Engineer: The target is a SagB/ThcOx family dehydrogenase from Archaea.

Target sequence: MNNKVEKYGNEFQQKSKYIRDELPKHRLNWSKKPELYKTNLNVIETITLPKPEFDKKIKFWDVIINRKSTRRFKNEPITRLKLSLLLFGMTGLTRIFPNFAFRTIPSAGGLYPIEVYLVINNVEVLEKGIYHYNIQNHSLELMKKGDFRITAAKVCLDQQLAFNSAANFLWTAIIERSRWKYLQRCYRYIYLDAGHVGQNFYLIAEALGLGACTIGAIYDDEINELLGIDGINETCIYVGAIGKKFKGNP

Starting minibinder: SLSAEEEMDLLSPAELQAFAALLSEEVSVMRENPGLGSNNHFPEQSPLYDRLIAAARAGDREEIRRVLSEMSAPSREAVRKVAETVRRRSQQ

Folding the sequences together gives this model.
């Protein structure tokens, strides 16, 4: 029983390798080219985020050295400006062209499969609810109204930091956005992209004086159901909790 | 929506210069990023972009039409988006 289960990870690693003179001969199917941006049909409300404003006095190496996982948060709101900076820093647009765009993170093929949902618990002026980040417009799309703190903790293996955070970022992958070009190798690149997003999340949080912790331990089907995504072509793969720190770094 | 041919026909001489500049910038980025999968480039299509840029700079509408007729459907869609962007920018 256990030998069969562990086989899947090893088989993926072995079967997704590139071998000299045996590279996949894949012709792109341009009629099925994925959209660059996700469009949601059932948006309750769209909230424009404040324009990112950058503090040029931030000492980069202090951010690198001091970055840590913070799992305890004050019951105090974060500002919309800090939320705006976090979203921009983790996935924001930097160079925009009619046919493609680049973001604050790199992504294989410039395909950017990672989408950002939020569970908002305590952000100034924002109602509690589930939101989707519209990168193209730098706005939040309210998807569900309500207090989801209990559910957020539950779907993150009952972890209280997801309840006590000001917000939880739920990073999903649109698999076909990358698989269109990279076939089965796309999963390697998708997980690297999520890592890029997560690391920028940590660095921006430190620069803003906020506490941050990523969460990989999630109940996959439950978090996908919470977001209303199918778990097949779009699935949550990583989470980040953000909030105000206690003084003295408790 | 308008075809690539229709969008190009709507551009004024000044807009054709803006089109050539923007498309030239896109082509430069695509050449520097060969893994970029959101573009419609195939190796055989790249020279057609160069011809189109030159034709647009020259205001040579007959050559523009010839190049478009030789482009693949994905390349024509990429050109359409650039032309539409230029037209909409000048209308604002």
């Amino acid at each position: 029983m256990n030998n069969k289960v562990e086989k899947y990870g090893n088989e993926f690693q072995q079967k997704s390798k590139y071998i000299r003179d045996e590279l996949p001969k894949h012709r792109l199917n341009w009629s099925k080219k994925p959209e660059l941006y996700k469009t949601n049909l059932n948006v309750i409300e769209t909230i424009t985020l404040p324009k990112p404003e950058f503090d040029k006095k931030i000492k980069f190496w202090d951010v690198i050295i001091n970055r840590k996982s913070t799992r305890r948060f004050k019951n105090e709101p974060i500002t919309r400006l800090k939320l705006s900076l976090l979203l921009f820093g983790m996935t924001g647009l930097t160079r925009i062209f009619p046919n493609f765009a680049f973001r604050t993170i790199p992504s294989a093929g410039g395909l950017y499969p990672i989408e950002v949902y939020l569970v908002i618990n305590n952000v100034e002026v924002l109602e509690k609810g589930i939101y989707h980040y519209n990168i193209q417009n730098h706005s939040l799309e309210l998807m569900k109204k309500g207090d989801f703190r209990i559910t957020a903790a539950k779907v993150c293996l009952d972890q209280q930091l997801a309840f006590n955070s000001a917000a939880n970022f739920l990073w999903t992958a649109i698999i076909e956005r990358s698989r269109w070009k990279y076939l089965q190798r796309c999963y390697r690149y998708i997980y690297l992209d999520a890592g890029h997003v997560g690391q920028n999340f940590y660095l921006i949080a430190e620069a803003l004086g906020l506490g941050a912790c990523t969460i990989g331990a999630i109940y996959d089907d439950e978090i996908n159901e919470l977001l209303g995504i199918d778990g097949i072509n779009e699935t949550c793969i990583y989470v980040g909790a953000i909030g105000k720190k206690f003084k003295g770094n408790p | 929506s308008l075809s690539a041919e229709e969008e190009m026909d709507l551009l004024s001489p000044a807009e054709l210069q803006a089109f050539a500049a923007l498309l030239s910038e896109e082509v430069s980025v695509m050449r520097e990023n060969p893994g970029l999968g959101s573009n419609n480039h195939f190796p055989e299509q790249s020279p057609l972009y160069d011809r189109l840029i030159a034709a647009a700079r020259a205001g040579d509408r007959e050559e523009i039409r010839r190049v478009l007729s030789e482009m693949s459907a994905p390349s024509r869609e990429a050109v359409r988006k650039v032309a539409e962007t230029v037209r909409r920018r000048s209308q604002q």

Analyst: All structures and effects on binding here are computed, so they are plausible guesses rather than measurements.

Engineer: Rate E26K, in the binder's helix 2: helps, hurts, or neutral?

Analyst: It hurts predicted binding badly. E26 lies against target F97, P98, N99 and F100, hydrogen-bonding to N99's backbone and side chain. With lysine, the binder cannot be placed reliably, perhaps because an amine cannot accept hydrogen bonds as a carboxylate does. The starting sequence remains the working design.

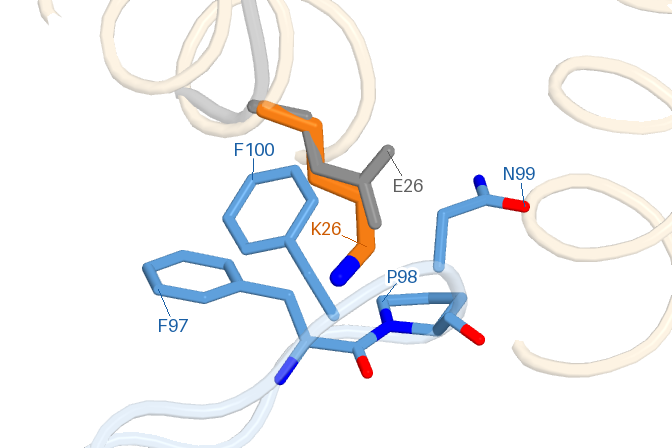
E26K overlaid on the earlier pose, with the old side chain gray, the new one orange, and target F97, P98, N99 and F100 blue. The close-ups each come from a single predicted structure, whose polar contacts are dashed; the description keeps to bonds found in a majority of the models.

Engineer: Is E26I+L36F worse at binding than the working design?

Analyst: Yes, it is predicted to be worse. I26 still touches target F97, P98 and F100, but its hydrocarbon side chain cannot keep the hydrogen bonds to N99. In binder helix 3, F36 retains leucine's contacts with target F100 and F102 and adds G110. The lost bonds are a likely cause, though neither edit is isolated.

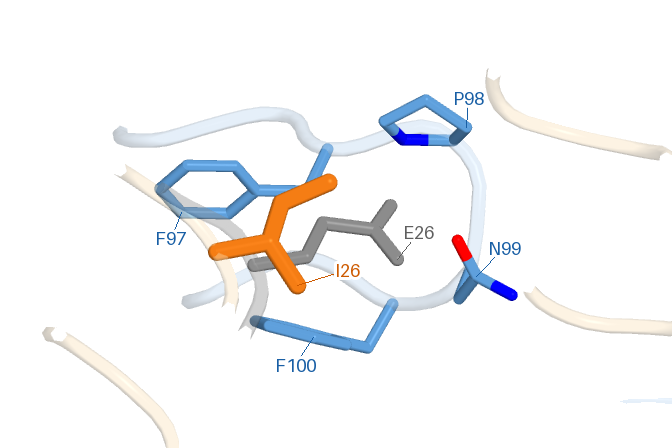
E26I beside target F97, P98, N99 and F100.

Engineer: Is it true that L22F+L36I would leave binding unaffected?

Analyst: No, modelled binding drops. Binder position 22, in helix 2, loses target P98, while I36 keeps target F100 and F102. The binder shifts, and its backbone around helix 3 trades a hydrogen bond with target G109 for bonds to K33. Either altered shape could be responsible.

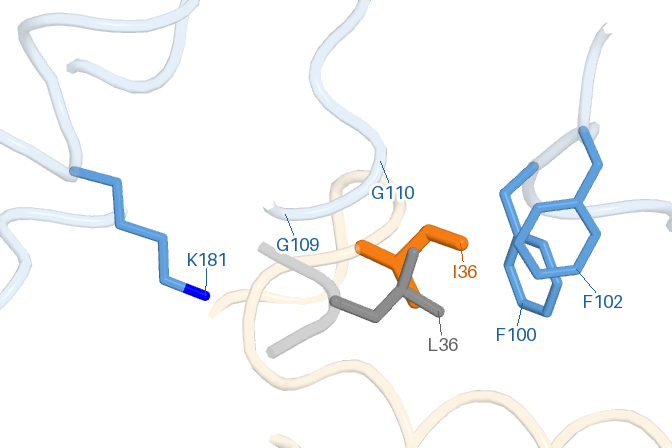
L36I with target F100, F102, G109 and K181.

Engineer: Quick sanity check on L22M+V82L: gain, loss, or wash?

Analyst: A large predicted loss. Binder L22 and V82, the latter in helix 6, both rest on target P98, and the variant has no dependable docking arrangement. Both replacements are hydrophobic, which suggests that shape matters around this proline.

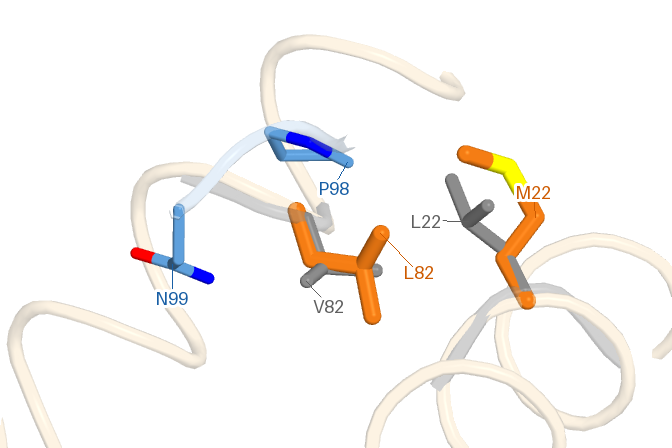
L22M+V82L overlaid on the earlier pose, near target P98 and N99.

Engineer: Does P74F outperform the working design?

Analyst: No, they are predicted to perform alike. Proline and phenylalanine at this helix 6 position both meet target W30, and the aromatic ring finds no new partner. The edit is set aside.

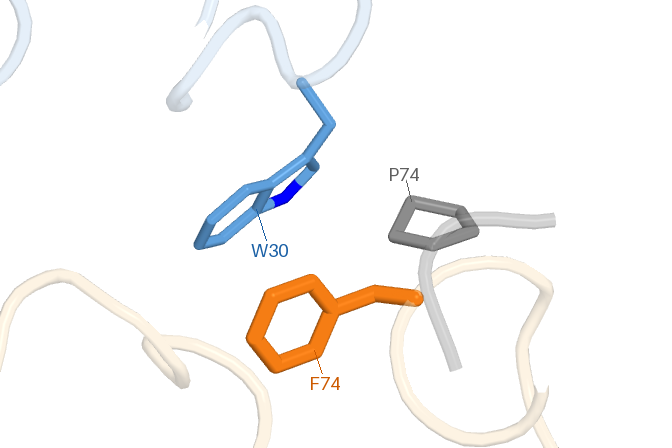
P74F beside target W30.

Engineer: How would you rate E25A+F42Q?

Analyst: It hurts computed binding. In helix 2, E25 leans on target F97, which the shorter alanine hardly reaches. Binder E26 also loses target P98, and binder G37 loses its backbone bond to target G109. Position 42, in binder helix 4, has no stable target contact either way, but could matter indirectly.

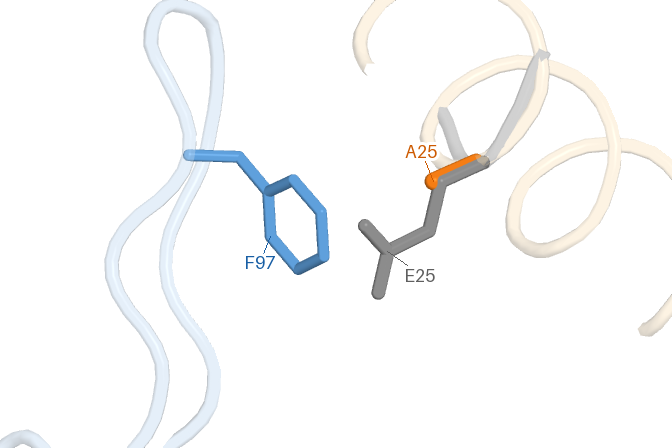
E25A near target F97, with the old binder overlaid on the new pose.

Engineer: Is N40G+V82P a worse binder than the working design?

Analyst: Yes, by prediction. Removing the N40 side chain in helix 3 gives up target W30. P82 still touches target P98, now joined by binder K81. Glycine and proline both tend to destabilize helices, which may add to the cost.

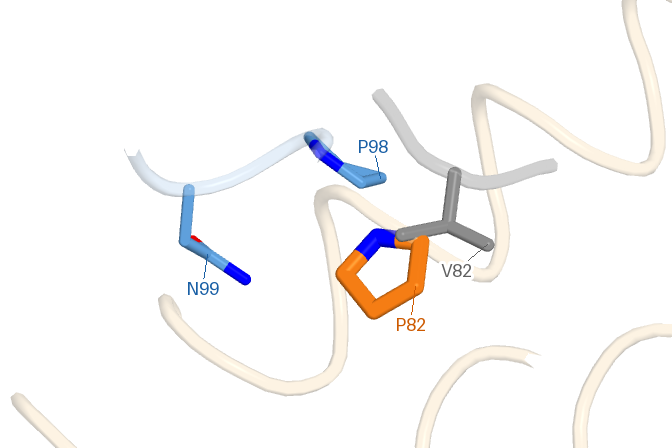
V82P beside target P98 and N99.

Engineer: Would M30L+N40L leave binding unaffected?

Analyst: No, binding is expected to rise. L30, in helix 2, keeps methionine's contact with target F100, while L40 leaves target W30 for N99 and F100. More hydrocarbon around that aromatic ring may explain the gain, though the credit cannot be divided. Both edits enter the working design.

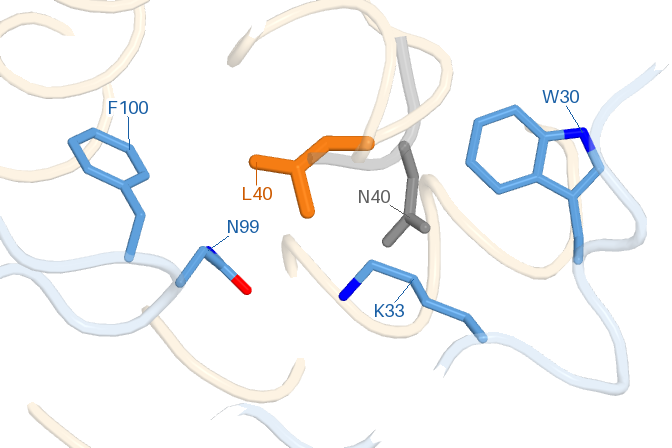
N40L with target W30, K33, N99 and F100.

Engineer: Is N39S a gain, a loss, or a wash?

Analyst: A predicted gain, and it is kept. In helix 3, N39 touches target W180 and hydrogen-bonds to K181 and the G109 backbone. Serine gives up W180 but preserves those bonds and adds one from its own backbone to target K33. Binder L40 loses target N99. The smaller polar side chain may fit this site more comfortably.

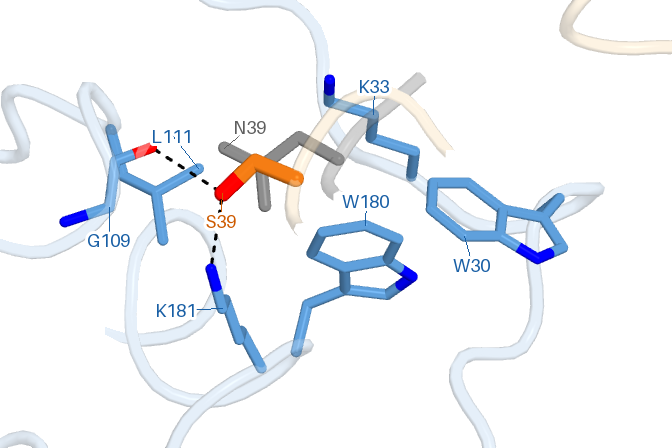
N39S among target K33, G109, W180 and K181.

Engineer: Does G37A+P74F outperform the working design?

Analyst: Yes, it does in the predictions, and both edits are carried forward. F74 reaches target K33 as well as W30. Binder position 37 has no persistent target contact before or after, but alanine may steady helix 3. P74F alone is neutral in the starting design, so the gain could reflect G37A, the pairing or the changed background.

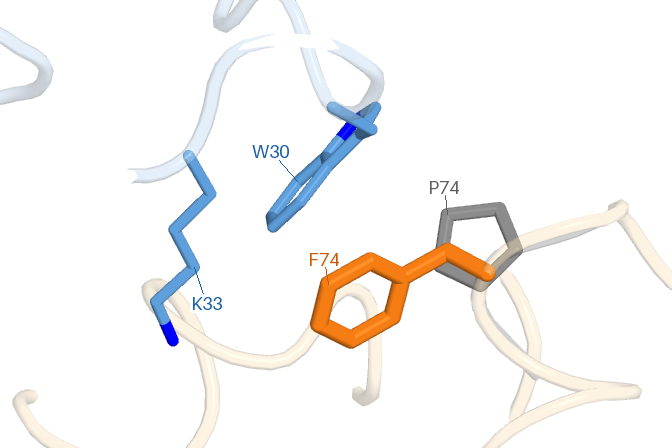
P74F beside target W30 and K33.

Engineer: Rate E26K on this working design: helps, hurts, or neutral?

Analyst: It again hurts modelled binding severely. No trustworthy pose emerges once glutamate's fit against target F97 through F100 and its bonds to N99 are gone. The accumulated edits apparently cannot compensate.

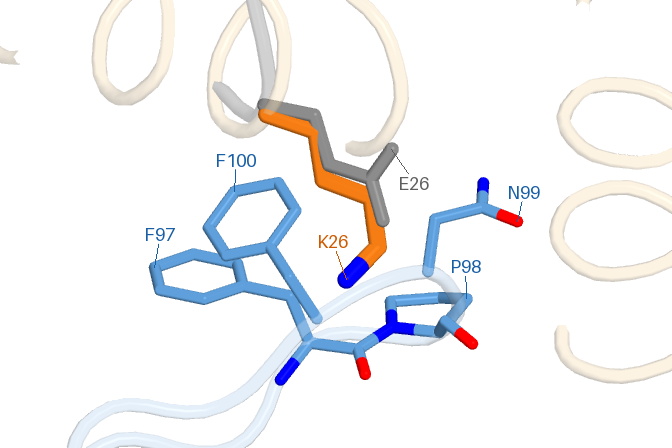
E26K overlaid on the earlier pose, with target F97, P98, N99 and F100.

Engineer: Is H41R worse at binding than the working design?

Analyst: No, it is predicted to be equivalent. Either side chain at this binder loop position lies against target W30, plausibly because both offer a flat group to its ring. H41 stays.

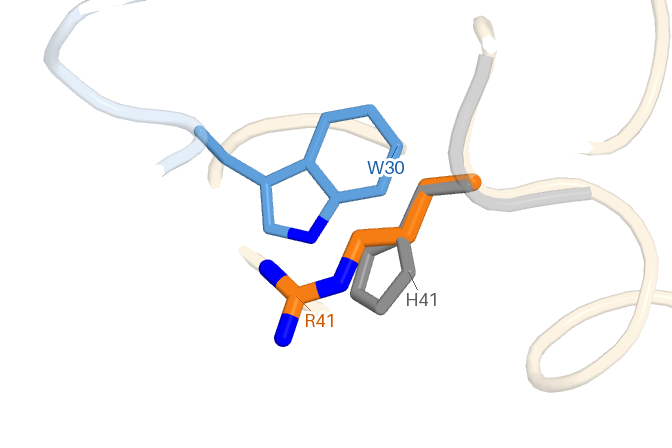
H41R beside target W30.

Engineer: Is it true that N33F+S39E would make no difference?

Analyst: No, computed binding falls sharply. Binder loop residue N33 sits against target F102, which phenylalanine only grazes. E39 loses serine's hydrogen bonds to target K33, G109 and K181, perhaps because it is too long. Binder S38 also loses target K181, and binder L40 loses target F100. A new salt bridge from binder E25 to target R95 does not offset this.

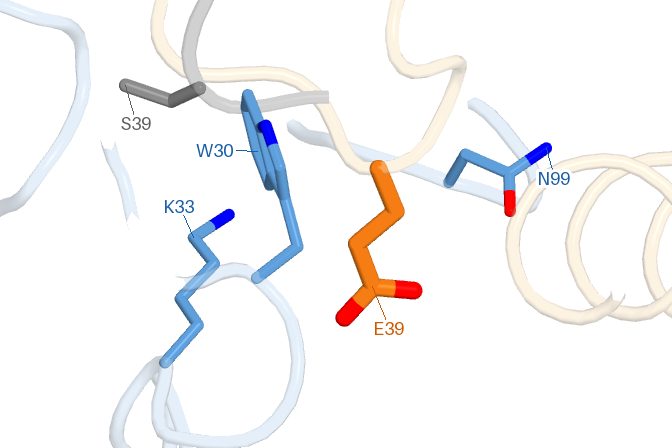
S39E near target W30, K33 and N99, with the old binder overlaid on the new pose.

Engineer: Quick check on V29Y+L40P: gain, loss, or wash?

Analyst: A heavy predicted loss. In helix 2, Y29 keeps valine's contacts with target F97, F100 and F102 and hydrogen-bonds to R95. But P40 trades target F100 for W30, the binder moves, and its G35 and S38 lose their bonds to target K181. Tyrosine's bulk or proline's strain on helix 3 could be the cause.

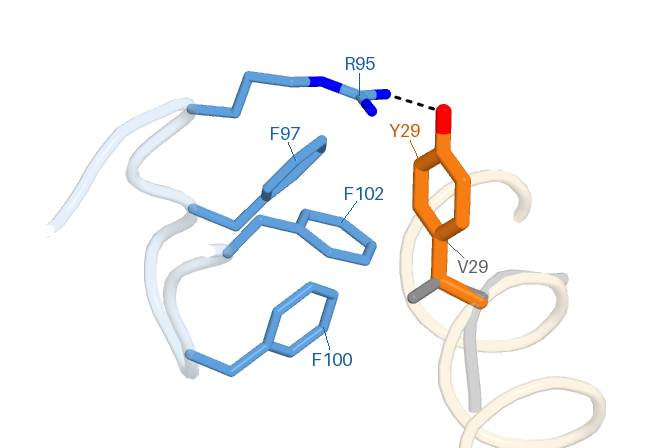
V29Y with target R95, F97, F100 and F102, the old binder overlaid on the new pose.

Engineer: Does E26L+L36H outperform the working design?

Analyst: No, it is predicted to underperform by a wide margin. L26 keeps target F97 and F100 but loses P98 and the N99 bonds, and binder A78 loses its backbone bond to N99 too. H36 keeps target F100 and F102, adding G110 and a hydrogen bond to Y112. Leaving target N99 without those partners again looks costly, though histidine's polarity may contribute.

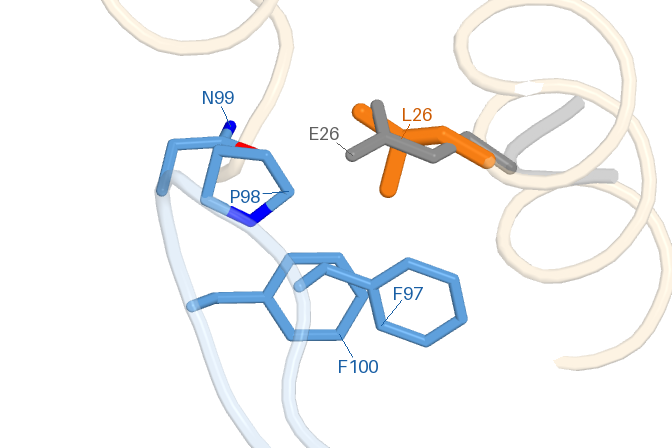
E26L beside target F97, P98, N99 and F100.

Engineer: Does S39L+L40F help, hurt, or do neither?

Analyst: It hurts predicted binding greatly. L39 touches target F100 in place of serine's hydrogen bonds. F40 keeps target F100 and adds N99, while binder L36 loses F100. Lost polar pairing and crowding around that ring are both plausible reasons.

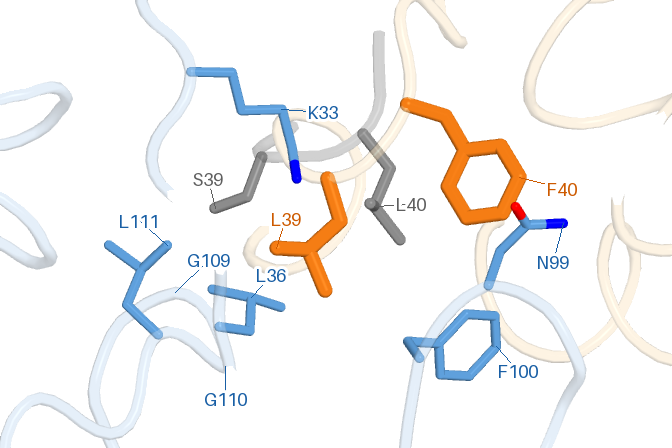
S39L+L40F with target K33, N99, F100 and G109.

Engineer: Which design is best overall?

Analyst: The one carrying M30L+G37A+N39S+L40 from the N40L edit, together with P74F. It is predicted to bind far better than the start, with a confidently modelled interface.

Final sequence: SLSAEEEMDLLSPAELQAFAALLSEEVSVLRENPGLASSLHFPEQSPLYDRLIAAARAGDREEIRRVLSEMSAFSREAVRKVAETVRRRSQQ

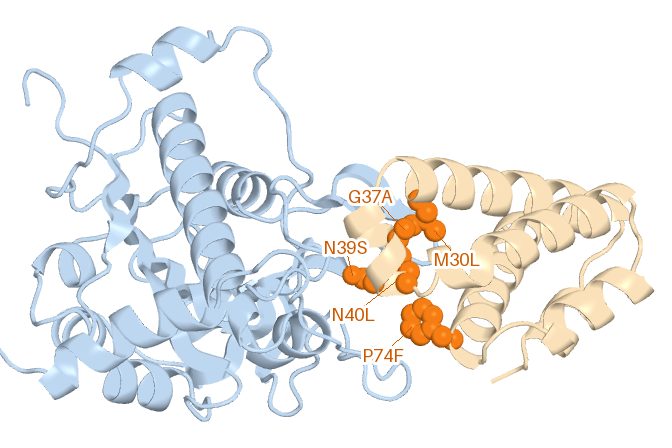
The final complex, with the target pale blue, the binder pale orange and the changed side chains as orange spheres.

Engineer: What does this target want from a binder?

Analyst: The predictions favor moderately sized hydrophobic side chains over target F97, P98, F100 and F102, supplied by binder L22, V29, L30, L36, L40 and V82, with E25 also resting on F97. They favor glutamate at binder position 26 to hydrogen-bond with target N99, and a small polar serine at 39 to engage target K33, G109 and K181. Target W30 appears more tolerant, accepting histidine or arginine at binder position 41 and proline or phenylalanine at 74.

The clearest thing to avoid is lysine at binder position 26. With less certainty, since the edits come in pairs, the predictions also disfavor hydrophobic residues at 26, bulk at 29 or 39, glycine or proline at 40, and reshaping 22, 36 or 82. New contacts often fail to pay off when the existing hydrogen bonds are lost.